# Reshaping a nanobody against UPF0102 protein BWY73_00736

The target was the bacterial UPF0102 protein BWY73_00736.

Target sequence: MAGGRDRQRLGARGEALAADFLRRRGYRILARNYRTRLGELDLVARHGREIVFIEVRTRQGGGFGTPAESVRRLKQSRWRRAAVVFLQQQDWSDRPCRFDFVGVDLSDELAPDIQLLQNLILPEDDFQG

Starting nanobody, numbered sequentially along its chain: EVQLQASGGGLVQAGGSLRLSCAASGRTSSLAQMAWFRQAPGKEREFVTAIRFDDGSTSYTDSVKGRFTISRDNAKNTVYLEMNSLKPEDTAVYYCATIQNYIEDPELLATSADYWGQGTQVTVSS

The two are predicted to dock like this:
Amino acid sequence: MAGGRDRQRLGARGEALAADFLRRRGYRILARNYRTRLGELDLVARHGREIVFIEVRTRQGGGFGTPAESVRRLKQSRWRRAAVVFLQQQDWSDRPCRFDFVGVDLSDELAPDIQLLQNLILPEDDFQG
Amino acid sequence: EVQLQASGGGLVQAGGSLRLSCAASGRTSSLAQMAWFRQAPGKEREFVTAIRFDDGSTSYTDSVKGRFTISRDNAKNTVYLEMNSLKPEDTAVYYCATIQNYIEDPELLATSADYWGQGTQVTVSS
């Protein structure tokens, strides 16, 4: 729960690195920082036939949870709701989709460490509204 | 709400130049991008160019690269389209639009536009 300009800059740097990393692995980035009243999407991409919603977590030293633990803490309802809005706005509700996670470790800014976890199985979340 | 006022169109001979402007007013603090589209008679509206507000980067459809330049004046919430070396095929109504999200894929920019201006006619005679 950090505020401040340094953490905002760190997140933006990590997201840019994640996008480049994914492009080199055949992802086509469609949108970044997609915001709705219901939730946010860090990155949206196409990979193969799927629309992929990617959560990016950036850190610079300190505590580190597993990628799965990080996603769990994000209250997946906001992530799912934003994904639904994106698909509806494009009239893509029938397309296959998935959720990926990218962890970016900037402890060494000259040699970032990037981890990709594909095809997350999100816990059920019944948000109405 | 955001209102967009596009202006600067007109009649020009091939090889000539025009400068379009699009002024945004209203709730402009959340805008992520502004873009120009055009629609020729009997054709679908097509993407021309866009500029991102976070880093100023620009994109262009292939047919206008090297001839058109988009720029931004943050103090006036205005974007400009400098159009040089105009060709008859550039004849169209030119529309500016705003996008509240950062869309990188050009095919999605039109469907992601939130607000549209009324358009300004550009006619290029041969």
């Amino acid at each position: 729960m950090a505020g401040g300009r340094d953490r905002q800059r760190l997140g933006a740097r990590g997201e840019a690195l994640a996008a480049d990393f994914l492009r080199r692995r055949g992802y086509r980035i469609l949108a970044r920082n997609y915001r709705t009243r219901l939730g946010e999407l860090d990155l949206v991409a196409r990979h193969g036939r799927e629309i992929v919603f990617i959560e990016v977590r950036t850190r610079q030293g300190g505590g580190f949870g597993t990628p799965a633990e990080s996603v769990r803490r994000l209250k997946q309802s906001r992530w799912r709701r934003a994904a639904v809005v994106f698909l509806q706005q494009q009239d893509w509700s029938d397309r296959p989709c998935r959720f990926d996670f990218v962890g970016v470790d900037l402890s060494d800014e000259l040699a970032p460490d990037i981890q990709l976890l594909q095809n997350l199985i999100l816990p059920e979340d019944d948000f109405q509204g | 709400e955001v209102q967009l006022q596009a202006s600067g169109g007109g009649l020009v001979q091939a090889g000539g130049s025009l400068r379009l402007s699009c002024a945004a007013s209203g709730r402009t603090s959340s805008l992520a991008q502004m873009a120009w589209f055009r629609q020729a008679p009997g054709k679908e509206r097509e993407f021309v160019t866009a500029i991102r507000f976070d880093d100023g980067s620009t994109s262009y459809t292939d047919s206008v690269k090297g001839r058109f330049t988009i720029s931004r004046d943050n103090a006036k919430n205005t974007v400009y389209l400098e159009m040089n070396s105009l060709k008859p095929e550039d004849t169209a109504v030119y529309y500016c639009a705003t996008i509240q999200n950062y869309i990188e894929d050009p095919e999605l920019l039109a469907t992601s536009a939130d607000y549209w201006g009324q358009g300004t006619q550009v006619t290029v005679s041969s």

Every structure and every effect on binding described here was predicted by computation, not measured.

## CDR3 at the target's Tyr34, Leu30 and nearby arginines

The first design made the nanobody changes p.Asn101Asp and p.Leu108Phe, and the computed call was far worse. In the template (the best design so far, here the starting sequence), Asn101 rested against target Tyr34 and hydrogen-bonded to the backbone of target Arg35. The binder's Leu108 nestled against target Leu30 and Trp92.

The variant had no reliable binding pose, so its contacts could not be read. Aspartate lacks asparagine's side-chain hydrogen-bond donor, and phenylalanine is larger and flatter than leucine, so either change could have spoiled the fit.

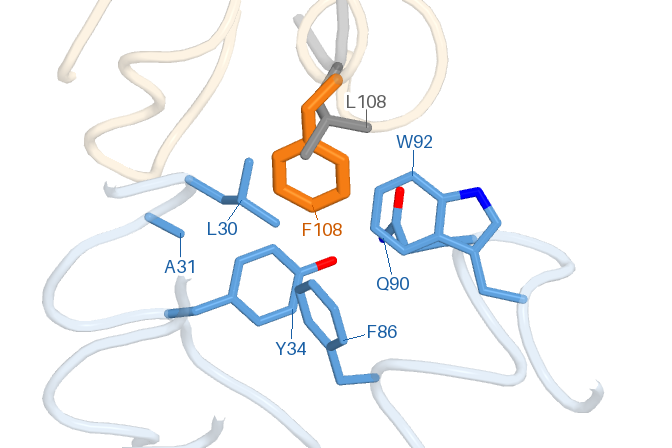
The change p.Leu108Phe, with the old side chain in gray, the new one in orange, and target residues including Leu30, Phe86 and Trp92 in blue. These views use one predicted model apiece and draw its polar contacts as dashes; the description keeps to bonds found in a majority of the models.

The combination of p.Ile103Phe, p.Glu104Trp and p.Asp105Trp was predicted to be highly detrimental to binding relative to the template. The binder's Ile103 had leaned on target Tyr34. Its Glu104 had formed salt bridges with target Arg23 and Arg32, and its Asp105 with target Arg28. With aromatic rings in these positions, no convincing complex emerged, plausibly because the arginines had lost their charge partners and the loop had become too bulky.

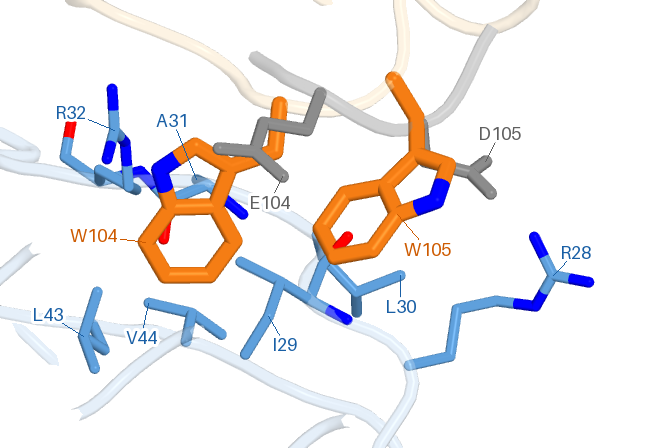
The changes p.Glu104Trp and p.Asp105Trp, laid onto the template's pose near target Arg28, Leu30 and Arg32.

In the model, p.Asp54Ser, p.Asn101Asp and p.Asp105Ile appeared to leave the nanobody much worse at binding. The binder's Asp54, in CDR2, had made no lasting contact, which put more suspicion on the CDR3 changes. Isoleucine at 105 might have preserved the packing against target Leu30, but it could not pair with target Arg28, and aspartate at 101 again removed the amide. The design could not be placed reliably, leaving the cause unresolved.

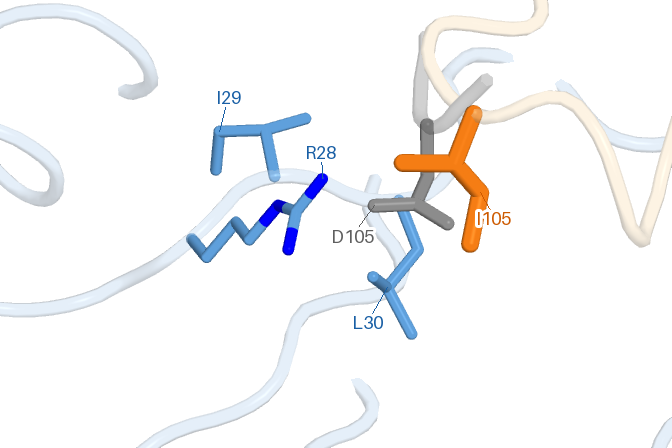
The change p.Asp105Ile beside target Arg28, Ile29 and Leu30.

Swapping in p.Asp54Ser and p.Leu108Trp was expected to make a far weaker binder. No dependable pose remained, even though the acidic residues of CDR3 were intact. Since the binder's Leu108 had touched the target and Asp54 had not done so steadily, a reasonable inference was that tryptophan overfilled the space beside target Leu30 and Trp92.

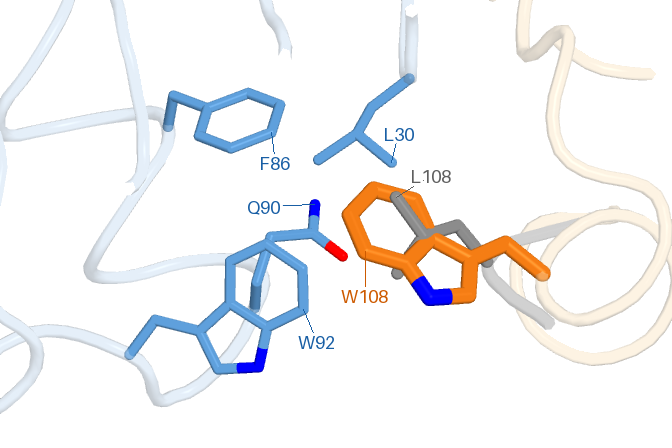
The change p.Leu108Trp among target Leu30, Phe86, Gln90 and Trp92.

## Around the target's Arg32 and Gln90

For p.Asn101Ser, p.Tyr102Asp and p.Ser112His, the predicted verdict was worse. The binder's Ser101 stayed against target Tyr34 but lost the hydrogen bond to the backbone of target Arg35. Its Asp102 kept a backbone hydrogen bond with target Arg32 and added packing and a salt bridge there, while its Glu104 stopped packing against that arginine.

On the target's helix, the binder's Ser112 had only grazed Gln90. The new histidine hydrogen-bonded to it and lay against target Tyr34, Phe86 and Gln89, and the binder's Leu108 also reached Gln90. These added contacts did not make a better design. Perhaps the losses at 101 and 104 mattered more, though the changes were not separated.

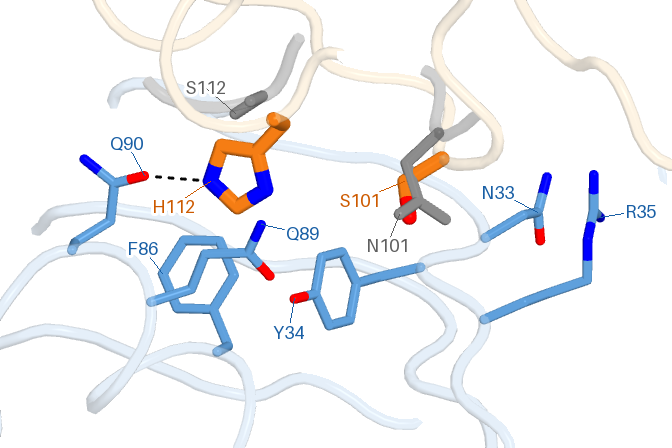
The changes p.Ser112His and p.Asn101Ser with target Tyr34, Arg35, Phe86, Gln89 and Gln90.

Relative to the template, p.Asp54Asn, p.Glu104Arg and p.Asp105Lys were computed to be very damaging to binding. The acids that had paired with target Arg23, Arg28 and Arg32 were now positively charged residues, and the nanobody found no trustworthy position on the target. Repulsion from those arginines was the natural interpretation.

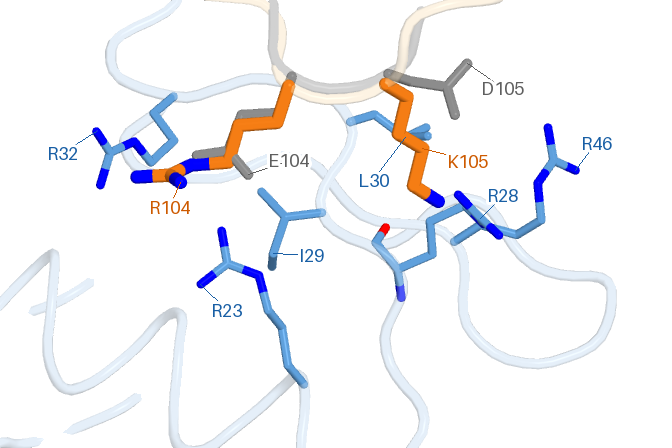
The changes p.Glu104Arg and p.Asp105Lys, overlaid on the template's pose near target Arg23, Arg28 and Arg32.

With p.Asp54Asn and p.Thr111Ser, the modelled nanobody appeared better at binding. Serine at 111 kept threonine's hydrogen bond to target Gln90 while shedding a methyl group, and the binder's Leu108 gained packing against that glutamine. Position 54 had no steady contact before or after, but the nearby binder residue Arg52 no longer sat close to the like-charged target Arg32.

A snugger fit at the helix or less repulsion near CDR2 could have explained the gain. Both changes were carried forward in the new template.

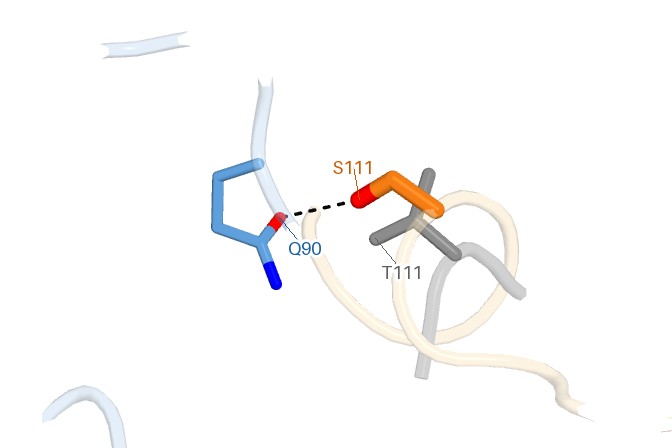
The change p.Thr111Ser beside target Gln90.

## Along the target's strand from Arg28 to Arg35

Introducing p.Tyr102Arg, p.Asp105Met and p.Glu107Gln gave a much weaker predicted binder, with no well-defined complex. The binder's Glu107 had no regular partner on the target in this template. Its Tyr102, however, had paired backbone to backbone with target Arg32, so arginine there may have brought like charges together. Methionine at 105 also removed the charge needed for the salt bridge to target Arg28.

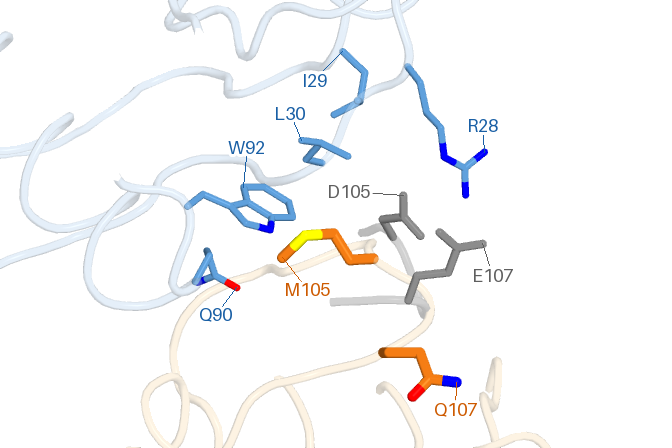
The changes p.Asp105Met and p.Glu107Gln with target Arg28, Leu30, Gln90 and Trp92.

The computed call on p.Tyr102Phe with p.Glu107Gln was about the same as the template, and neither change was kept. The binder's Phe102 preserved the backbone hydrogen bond with target Arg32, and position 107 still made no steady contact. The tyrosine hydroxyl seemed dispensable. Because p.Glu107Gln was tolerated here, the previous design's trouble more likely came from its arginine or methionine.

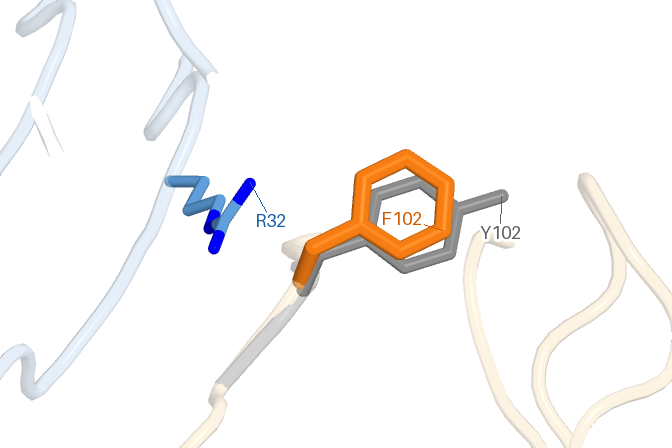
The change p.Tyr102Phe beside target Arg32.

The pair p.Gln100Leu and p.Tyr102Asn was predicted to be roughly neutral for binding, so the template stood. Neither glutamine nor leucine at binder position 100 engaged the target consistently. Asparagine at 102 held the backbone bond with target Arg32 and added packing against it, without an evident net benefit. This position apparently did not need an aromatic ring.

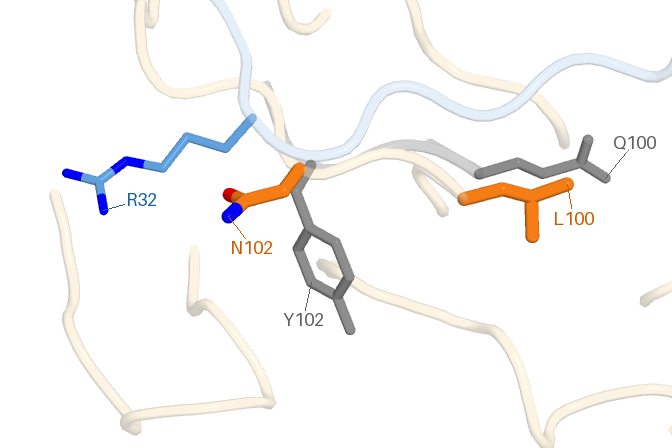
The changes p.Tyr102Asn and p.Gln100Leu with target Arg32.

In the model, p.Asn101Trp and p.Ser111Leu left the nanobody far worse at binding, without a credible pose. Both replaced a small polar side chain with a larger, more hydrophobic one. Leucine could not reproduce the hydroxyl's bond to target Gln90, and tryptophan may have been too big to sit against target Tyr34 while bonding to the backbone of target Arg35.

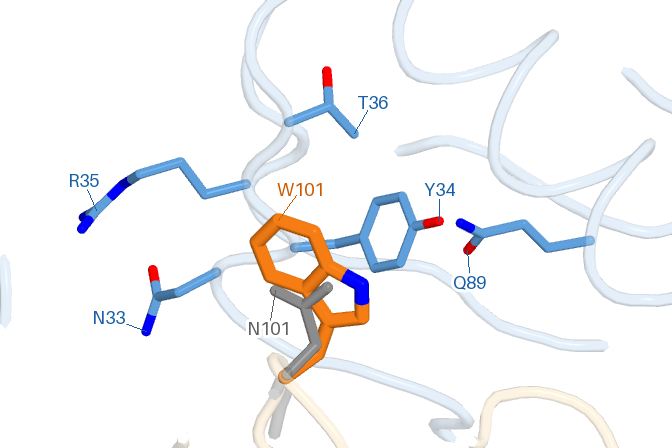
The change p.Asn101Trp near target Asn33, Tyr34, Arg35 and Gln89.

Swapping in p.Met34Thr, p.Asn101Gln and p.Tyr102Asn was expected to yield a stronger binder. The binder's Gln101 retained an amide on a longer arm, still lying against target Tyr34 and bonding to the backbone of target Arg35. Its Asn102 again kept the backbone bond and added packing at target Arg32, and its Leu108 now also touched target Phe86.

The binder's own residue 34, in CDR1, made no steady target contact in either form. As p.Tyr102Asn had already appeared in a neutral design, the gain may have come from the longer amide or an indirect effect of threonine on the fold, but neither was isolated. All three changes entered the template.

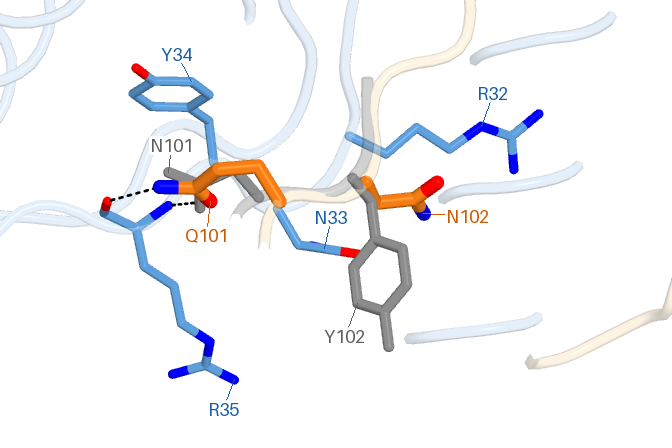
The changes p.Asn101Gln and p.Tyr102Asn along target Arg32, Asn33, Tyr34 and Arg35.

## CDR1 and the rim near the target's Arg46

For p.Leu31Val, p.Gln33Leu and p.Glu107Asp, the predicted verdict was better. Binder positions 31 and 33, in CDR1, had no stable contact with the target before or after. In the current template, the binder's Glu107 had formed a salt bridge with target Arg46, whereas the shorter aspartate gave this up and only brushed target Arg28. The contacts did not explain the improvement. This design became the template.

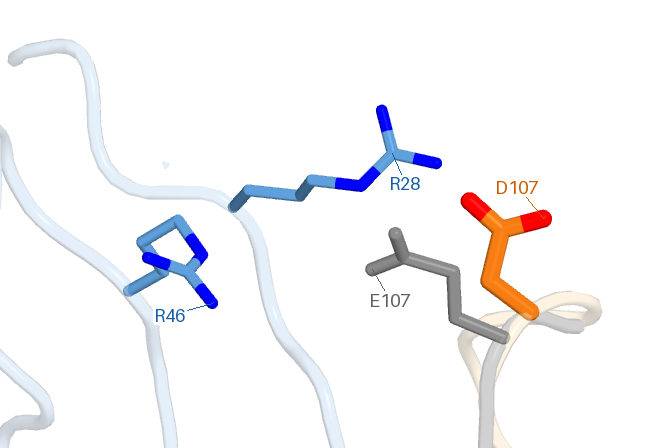
The change p.Glu107Asp with target Arg28 and Arg46.

## CDR3 across the target's strand and helix

Compared with that template, p.Ile103Ser, p.Glu104Lys and p.Ser112Leu were predicted to be severely detrimental to binding, and no reliable pose was found. Serine at 103 offered less hydrophobic surface to target Tyr34, while lysine at 104 reversed the charge facing target Arg23 and Arg32. The binder's Ser112 had by now formed a hydrogen bond to target Gln90, which a leucine side chain could not make. Any of these could have contributed.

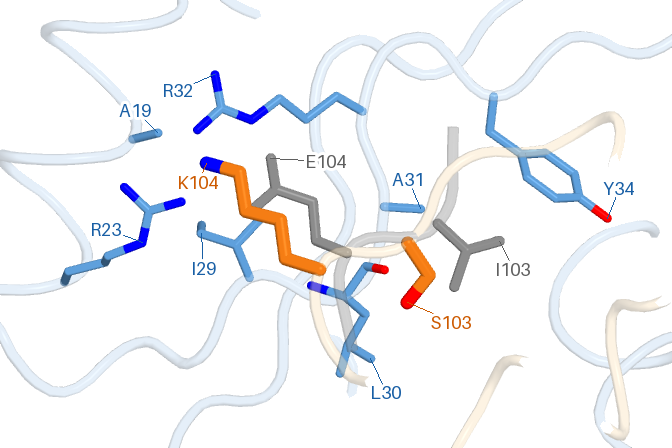
The changes p.Glu104Lys and p.Ile103Ser, laid onto the template's pose near target Arg23, Arg32 and Tyr34.

With p.Arg52Asn, p.Gln100Glu and p.Gln101Asn, the modelled nanobody appeared neither clearly better nor worse at binding, and the template was retained. Binder position 52 lacked a steady contact either way, and position 100 lost only a glancing touch on target Arg35. Asparagine at 101 made the same contacts as glutamine with target Tyr34 and the Arg35 backbone. This suggested that having an amide mattered more than its exact reach.

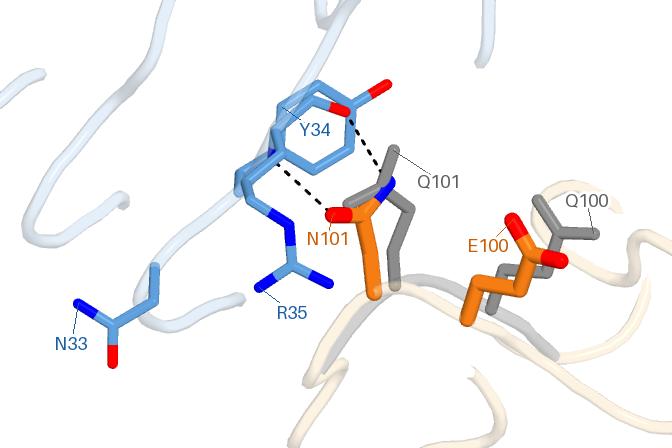
The changes p.Gln101Asn and p.Gln100Glu beside target Asn33, Tyr34 and Arg35.

Introducing p.Glu104Pro, p.Asp105Leu and p.Ser111Thr produced a far weaker predicted binder that could not be positioned with confidence. Threonine at 111 had bonded to target Gln90 in the starting design, making it the least likely cause. The other changes removed the acids facing target Arg23, Arg28 and Arg32. Both acids had also made backbone hydrogen bonds with target Leu30, a pairing that proline, with its rigid ring and missing backbone NH, may have disrupted.

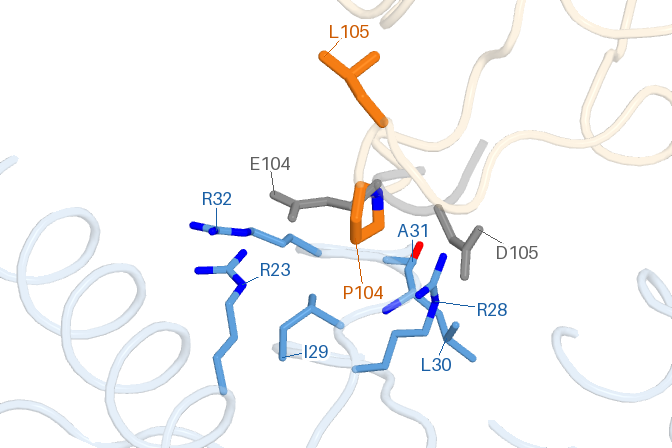
The changes p.Glu104Pro and p.Asp105Leu, overlaid on the template's pose near target Arg23, Arg28, Leu30 and Arg32.

The computed call on p.Ile103Met with p.Ser111Trp was far worse, again without a dependable complex. Methionine put a flexible chain where branched isoleucine had rested on target Tyr34, and tryptophan replaced the small hydroxyl group bonded to target Gln90. Crowding at 111 would fit the earlier result with leucine there, although both designs carried another interface change.

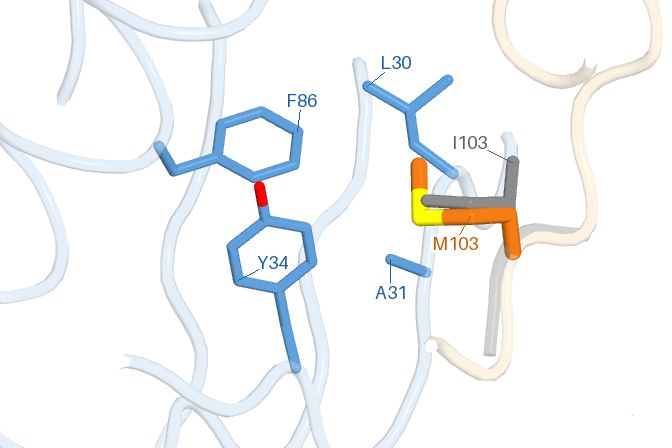
The change p.Ile103Met among target Leu30, Ala31, Tyr34 and Phe86.

## The whole interface

The best design overall was the template completed by p.Leu31Val, p.Gln33Leu and p.Glu107Asp. It also carried p.Met34Thr, p.Asp54Asn, p.Asn101Gln, p.Tyr102Asn and p.Thr111Ser. It was predicted to bind far better than the starting nanobody, with moderate confidence in its modelled interface.

Final sequence: EVQLQASGGGLVQAGGSLRLSCAASGRTSSVALTAWFRQAPGKEREFVTAIRFNDGSTSYTDSVKGRFTISRDNAKNTVYLEMNSLKPEDTAVYYCATIQQNIEDPDLLASSADYWGQGTQVTVSS

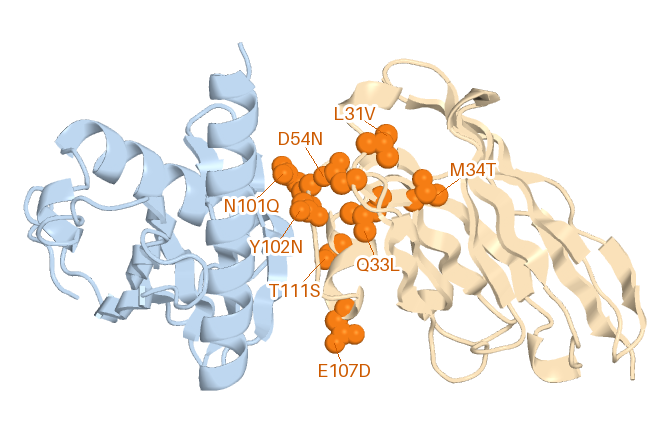
The final complex, with the target in pale blue, the binder in pale orange, and side chains that differ from the start as orange spheres.

The predictions favored an interface carried by CDR3. The binder's Glu104 and Asp105 met target Arg23, Arg28 and Arg32 with negative charge while pairing with the backbone of target Leu30. Medium-sized aliphatic side chains supplied the hydrophobic fit, with Ile103 against target Tyr34 and Leu108 among target Leu30, Phe86, Gln90 and Trp92.

Around that core, the predictions favored an amide, glutamine or asparagine, at binder position 101 to reach the backbone of target Arg35, and small hydroxyl side chains at 111 and 112 for target Gln90. Position 102 bonded through its backbone and accepted tyrosine, phenylalanine or asparagine.

They argued against hydrophobic or positive replacements at 104 and 105, aromatic rings at 108, bulk at 111, and giving up the amide at 101 or the isoleucine at 103. Each warning was inferred from changes made in combination. The predicted gains all came from designs that kept this core chemistry and combined modest changes at its edges with changes outside the contact surface.